# Designing a minibinder against a hemerythrin-like protein

The target is a hemerythrin-like domain-containing protein from Alcaligenaceae, possibly one domain of a longer chain. Its site is mostly helical, with an acidic stretch at one end and a largely hydrophobic patch at the other.

Target sequence: MEHQQSVQPDSAHWKQAPVAELVDFIVNRFHSGHREQLPELIRDARRVEYVHAGQPRCPVGLTEALEDFYQELESHMTKEERVLFPLLVVGRERDARMPISVMRFEHAYHADSLKAIQDLTGGVEPPAHACATWRRLYTNLQRFSQELGRHIQLENEVLFFNASQEAEGAHDA

Starting binder, 78 residues: MTPEEARERLRAELRELREEVARRYGDDENLGTRLFLELVVEDVEANIDAVDDERSLRRAERALERLRAFLDFWERER

Structures and outcomes here are all computed, with no affinity measurements behind them. Each step mutates the parent sequence, meaning the best design so far, and is compared with it.

## 1. Phe70 to Gln

Binder Phe70, in helix 3, rests against target Met98, Ser101, Val102 and Phe105. What happens with a polar side chain here?

Prediction: Computed binding goes down. Gln keeps only Val102 and Phe105, and binder Arg62 loses its salt bridges. The amide probably covers this greasy patch less well than the ring. Phe70 stays.

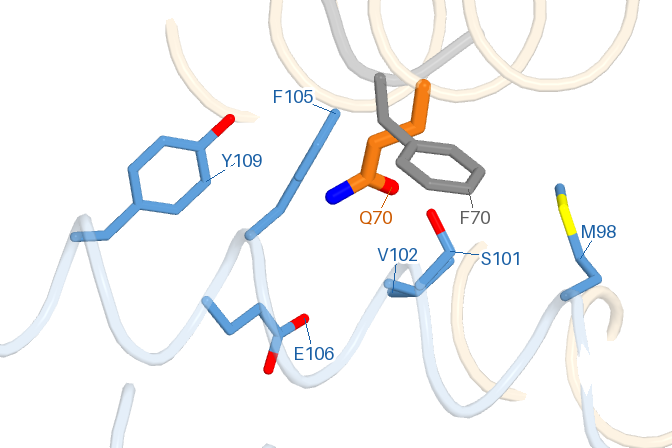
Phe70 to Gln near target Met98, Ser101, Val102 and Phe105, with the old side chain gray, the new one orange and target residues blue. Throughout, dashed lines are the polar contacts of just the one model drawn; a bond that most other predictions lack is treated as absent in the text.

## 2. Phe36 to Leu, Arg59 to Gln

In binder helix 2, Phe36 contacts target Lys79, Val83, Pro99, Val102 and Met103. In helix 3, Arg59 forms a salt bridge with target Asp68 and a hydrogen bond with Gln71. How does the pair fare?

Prediction: Expected affinity is about level, so the parent sequence stands. Leu loses Met103 and Gln59 engages only Gln71. New packing by binder Leu31, Leu35 and Leu39 may compensate.

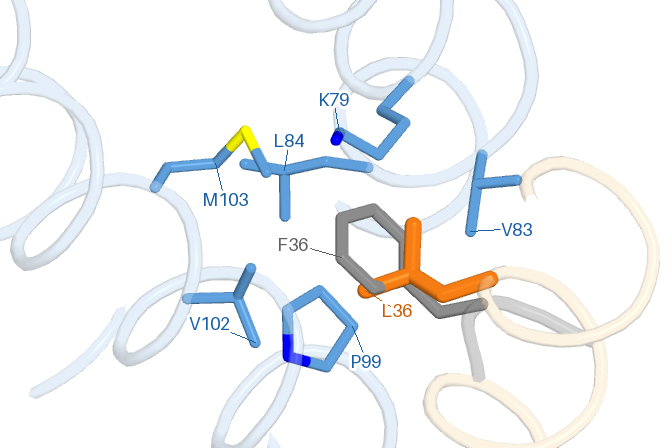
Phe36 to Leu, with target Lys79, Val83, Pro99, Val102 and Met103.

## 3. Val40 to Pro

Binder Val40, in helix 2, leans on target Lys79. What does proline do there?

Prediction: The mutation is predicted to weaken binding greatly and is dropped. Pro hardly reaches Lys79, and binder Thr33 and Leu37 let go of target Met98. Lacking a backbone NH, proline probably distorts the helix.

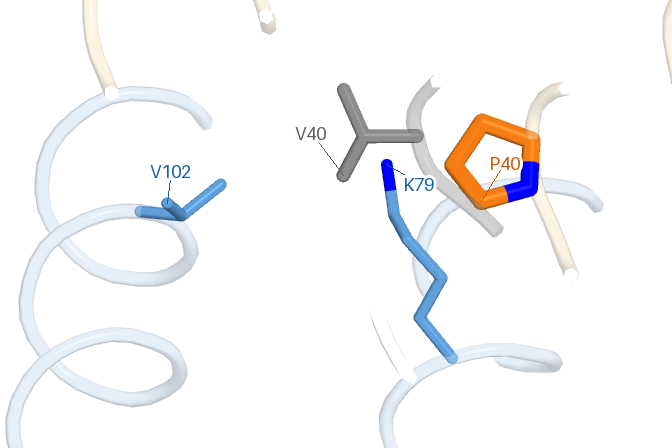
Val40 to Pro, with target Lys79 and Val102.

## 4. Val40 to Asp

How does an acid compare with binder Val40 against target Lys79?

Prediction: It is expected to reduce affinity, so Val40 remains. Asp forms a salt bridge with Lys79 but also sits near target Glu106. Repulsion and lost nonpolar packing likely outweigh the new ion pair.

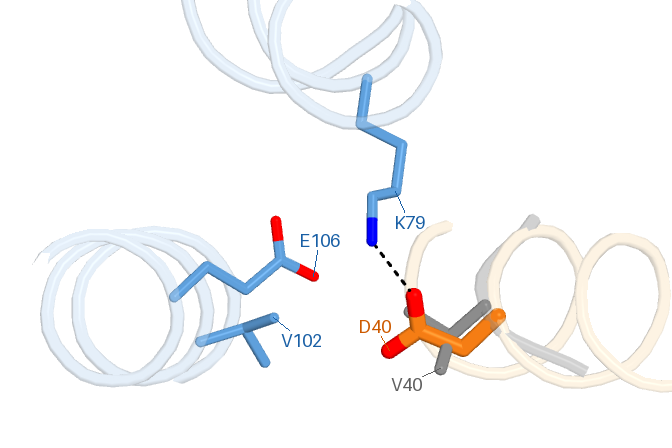
Val40 to Asp, with target Lys79, Val102 and Glu106.

## 5. Arg55 to Gln, Ser56 to Thr

In binder helix 3, Arg55 lies against target Glu64 and forms salt bridges with Glu67 and Asp68, while Ser56 has no lasting target contact. What follows from changing both?

Prediction: The pair is predicted to strengthen binding and enters the parent sequence. Gln55 still meets Glu64 and hydrogen-bonds to Glu67 and Asp68, while Thr56 stays off the target. Elsewhere, binder Asp43 gains a salt bridge to target Lys79. Neutral hydrogen bonds seem adequate here, though neither mutation can be credited alone.

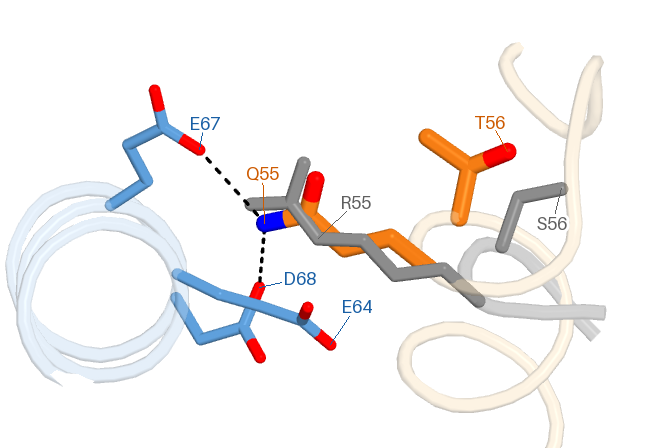
Arg55 to Gln and Ser56 to Thr, with target Glu64, Glu67 and Asp68.

## 6. Arg62 to Met, Phe73 to Thr

Further along binder helix 3, Arg62 pairs with target Asp68 and Glu72, and Phe73 touches target Phe105. What if both are replaced?

Prediction: The design is inferior by the score and is set aside. Neither new residue holds a target contact, and the Asp43 salt bridge disappears. The combined losses may explain this, but their shares are unknown.

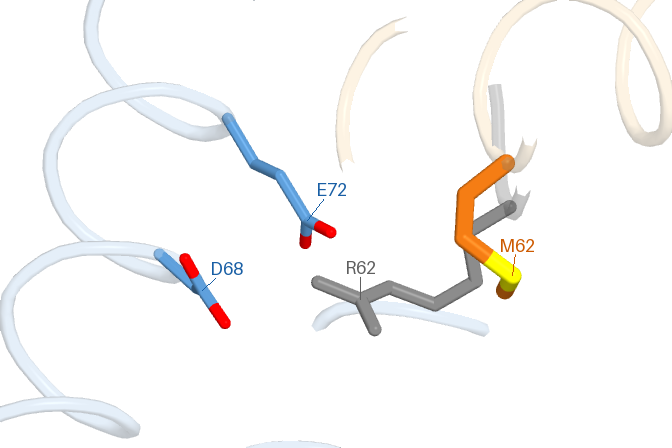
Arg62 to Met, with target Asp68 and Glu72.

## 7. Phe73 to His

Binder Phe73 meets only target Phe105. How does a smaller, more polar ring perform?

Prediction: Computed binding is essentially unchanged, and Phe73 is kept. His also lies against Phe105, suggesting that either ring can serve.

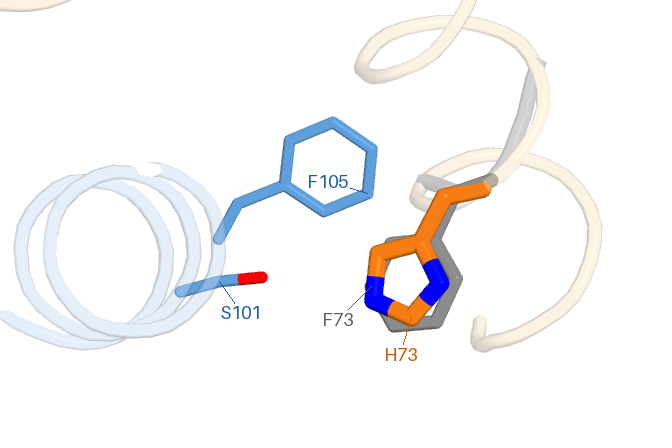
Phe73 to His, with target Ser101 and Phe105.

## 8. Phe36 to Met

Binder Phe36 sits among target Lys79, Val83, Pro99, Val102 and Met103. What does a flexible, sulfur-containing side chain do?

Prediction: Met is predicted to boost binding and joins the parent sequence. It retains all these partners, and binder Leu35 now reaches Val83, although the Asp43 salt bridge goes. Met may mould to the pocket better than a rigid ring while reaching Met103, which Leu missed.

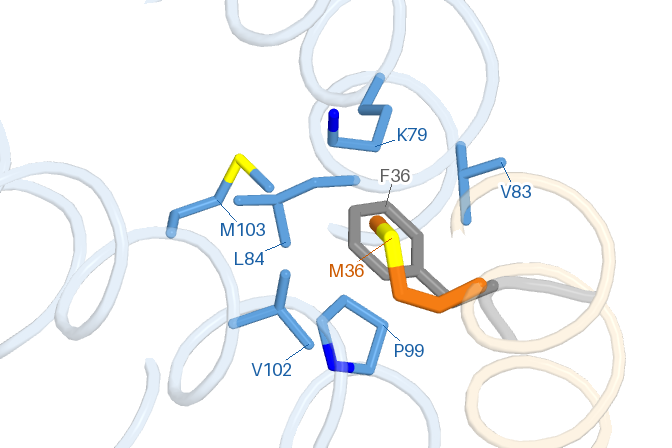
Phe36 to Met, with target Lys79, Val83, Pro99, Val102 and Met103.

## 9. Asn47 to Lys

Binder Asn47, in helix 2, hydrogen-bonds to target Gln71. What comes of a long, positive side chain instead?

Prediction: Expected affinity hardly moves, so Asn47 stays. Lys only grazes target Gln71 and Ser75, which suggests that the hydrogen bond contributes little.

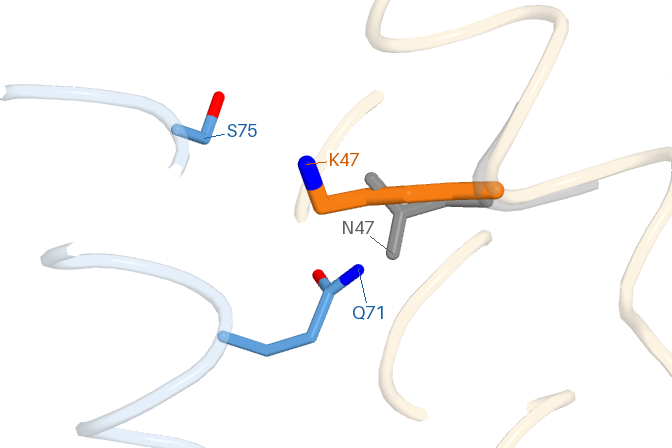
Asn47 to Lys, with target Gln71 and Ser75.

## 10. Arg62 to His

Binder Arg62 forms salt bridges with target Asp68 and Glu72. How does His compare?

Prediction: The two are about equal by the score, and Arg62 is retained. His makes no persistent target contact. These bridges may be dispensable because binder Arg59 and Arg66 serve the same acids.

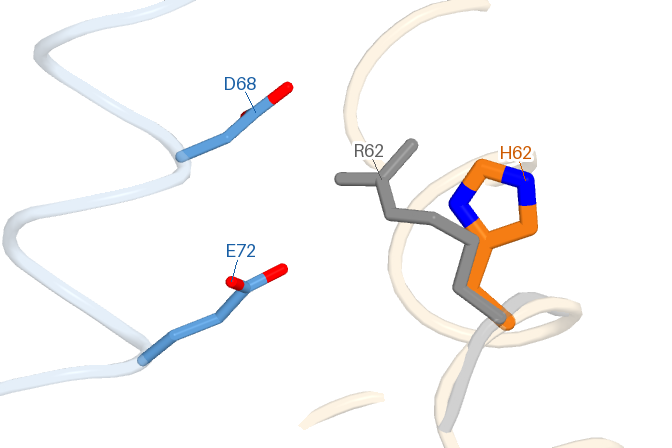
Arg62 to His, with target Asp68 and Glu72.

## 11. Asn30 to Arg, Asn47 to Thr

Binder loop residue Asn30 touches target Asp95 and hydrogen-bonds to the Arg94 backbone, while Asn47 bonds to target Gln71. What is the effect of mutating both?

Prediction: Computed binding holds steady, as does the parent sequence. Arg30 keeps Asp95 but approaches the like-charged target Arg97, and Thr47 scarcely meets Gln71. The returning Asp43 salt bridge may offset these drawbacks.

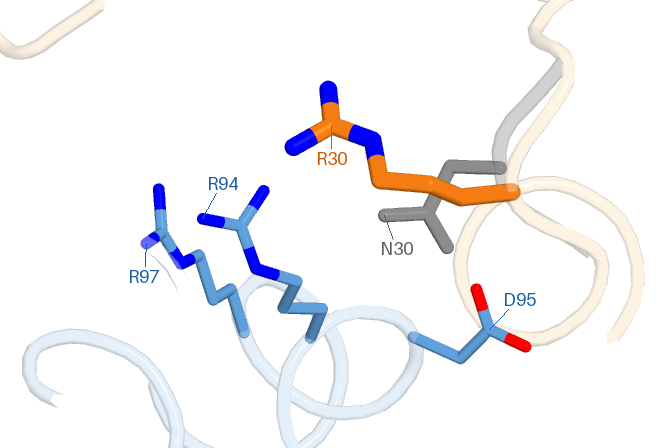
Asn30 to Arg, with target Arg94, Asp95 and Arg97.

## 12. Gly32 to Asp, Arg62 to His

Binder Gly32, early in helix 2, just brushes target Leu87, Asp95 and Pro99. Arg62 pairs with target Asp68 and Glu72. How do these mutations act together?

Prediction: They are predicted to diminish binding and are discarded. Asp32 contacts Leu87 and forms a salt bridge with target Arg92, but lies close to Asp95. His62 again has no stable partner. Since His62 alone is neutral, Asp32 is the likelier cause, perhaps through repulsion or crowding.

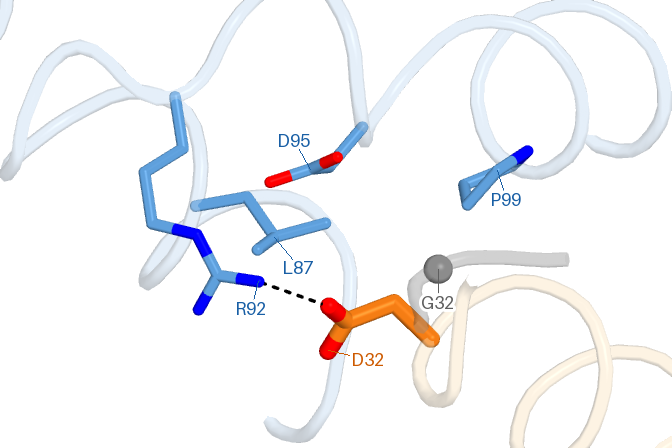
Gly32 to Asp, with target Leu87, Arg92, Asp95 and Pro99.

## 13. Asp43 to Glu, Phe73 to Asp

Binder Asp43, in helix 2, hydrogen-bonds to target Ser75, and Phe73 rests on target Phe105. What happens with a longer acid at one and a new acid at the other?

Prediction: Expected affinity is much the same, and neither is adopted. Glu43 keeps Ser75 and adds packing and a salt bridge with target Lys79. Asp73 nearly leaves Phe105, and binder Ala69 loses it. Gains and losses may cancel, or both may be small.

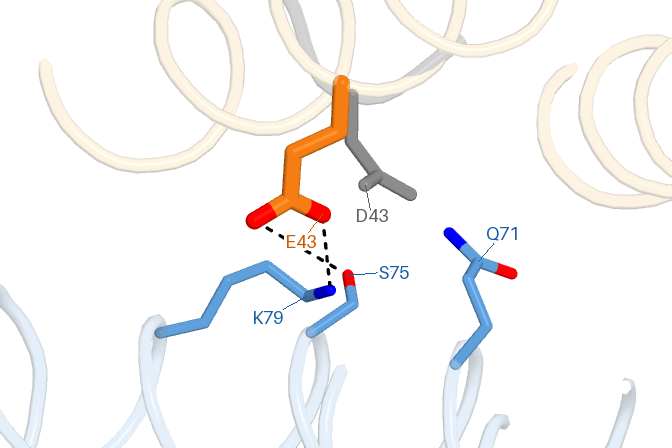
Asp43 to Glu, with target Gln71, Ser75 and Lys79.

## 14. Ala69 to Thr

Binder Ala69, in helix 3, sits against target Phe105. What does a slightly larger side chain change?

Prediction: Computed binding stays about level, so Ala69 remains. Thr touches the same ring, apparently fitting without adding anything useful.

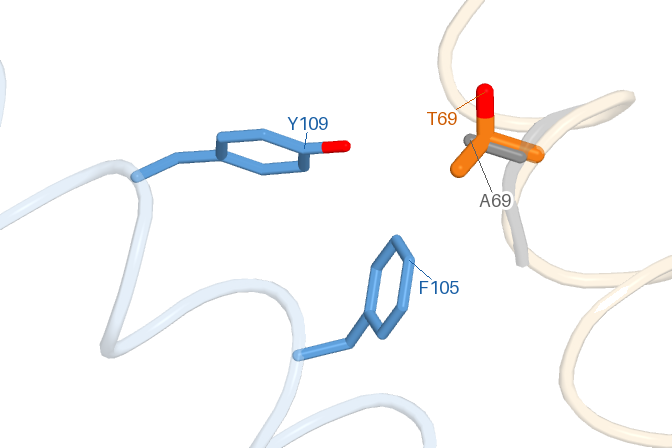
Ala69 to Thr, with target Phe105 and Tyr109.

## 15. Asp43 to Glu, Arg58 to Lys

Binder Asp43 bonds to target Ser75, and Arg58, in helix 3, forms a salt bridge with target Glu64. How do two charge-preserving mutations fare?

Prediction: They tie with the parent sequence by the score and are not kept. Glu43 holds Ser75 and pairs with target Lys79 but nears Glu106, while Lys58 has no sustained contact. One salt bridge seems to be traded for another.

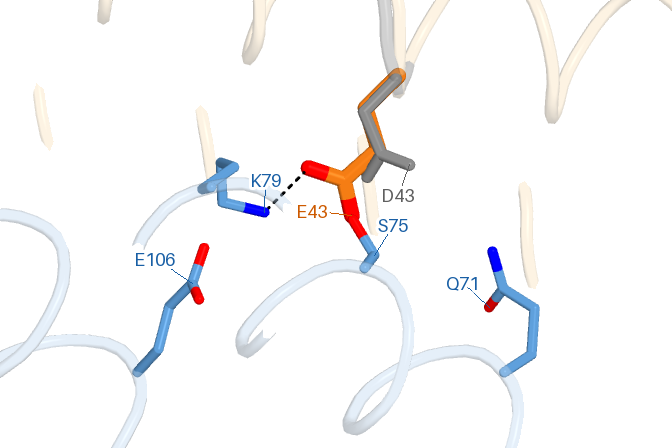
Asp43 to Glu, with target Gln71, Ser75, Lys79 and Glu106.

## 16. Met36 to Tyr, Arg59 to Tyr

Binder Met36 contacts target Lys79, Val83, Pro99, Val102 and Met103. Arg59 pairs with target Asp68 and lies against Gln71. What do two tyrosines bring?

Prediction: Computed binding goes down sharply, and both are rejected. Tyr36 loses Val83, and binder Val40 loses Lys79. Tyr59 gives up the salt bridge, instead touching target Gln71 and Glu72 and hydrogen-bonding to Ser75. A hydroxyl in the nonpolar pocket or added bulk at 59 could be responsible.

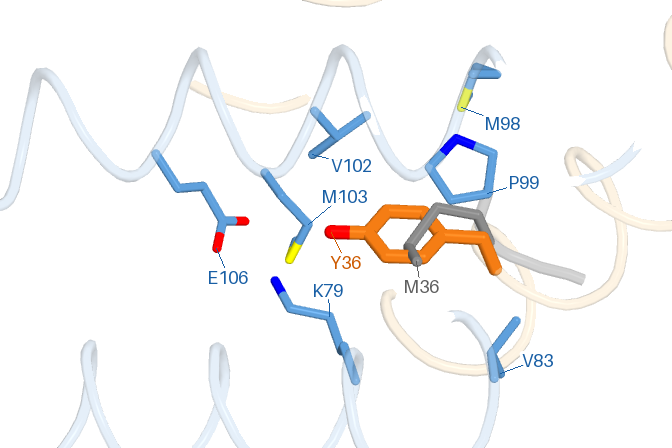
Met36 to Tyr, with target Lys79, Val83, Met98, Pro99, Val102, Met103 and Glu106.

## What the target wants

The best design comes from step 8 and carries Phe36 to Met, Arg55 to Gln and Ser56 to Thr. It is predicted to bind better than the start, with a confidently modelled interface.

Final binder: MTPEEARERLRAELRELREEVARRYGDDENLGTRLMLELVVEDVEANIDAVDDEQTLRRAERALERLRAFLDFWERER

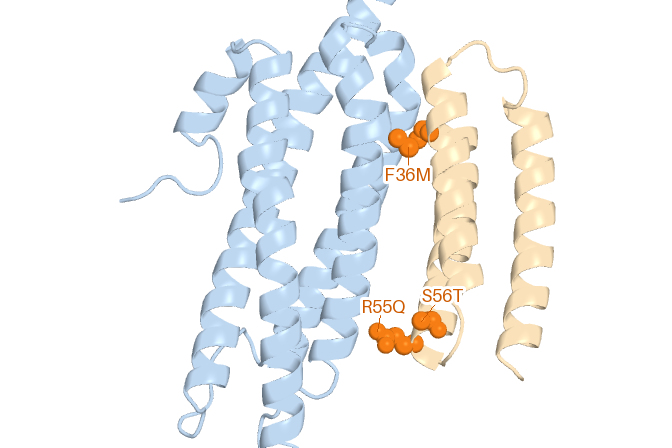
The final complex, with the target pale blue, the binder pale orange and side chains that differ from the start as orange spheres.

The predictions favor nonpolar coverage of the target patch spanning Val83, Met98, Pro99, Val102, Met103 and Phe105. On the binder, that means flexible Met at 36, Phe rather than Gln at 70, and Val at 40 against target Lys79. Binder Thr33, Leu37 and Trp74 also cover target Met98, though they are untested.

Along the acidic stretch from target Glu64 to Glu72, the predictions favor hydrogen-bonding Gln55 together with Thr56. Binder arginines at 58, 59, 62 and 66 supply salt bridges, but not every bridge appears necessary. Binder positions 47, 62, 69 and 73 each tolerate at least one substitution.

The predictions argue against proline at binder position 40, against acids at 40 and probably 32, where target acids lie nearby, and against the pairs Met62 with Thr73 and Tyr36 with Tyr59.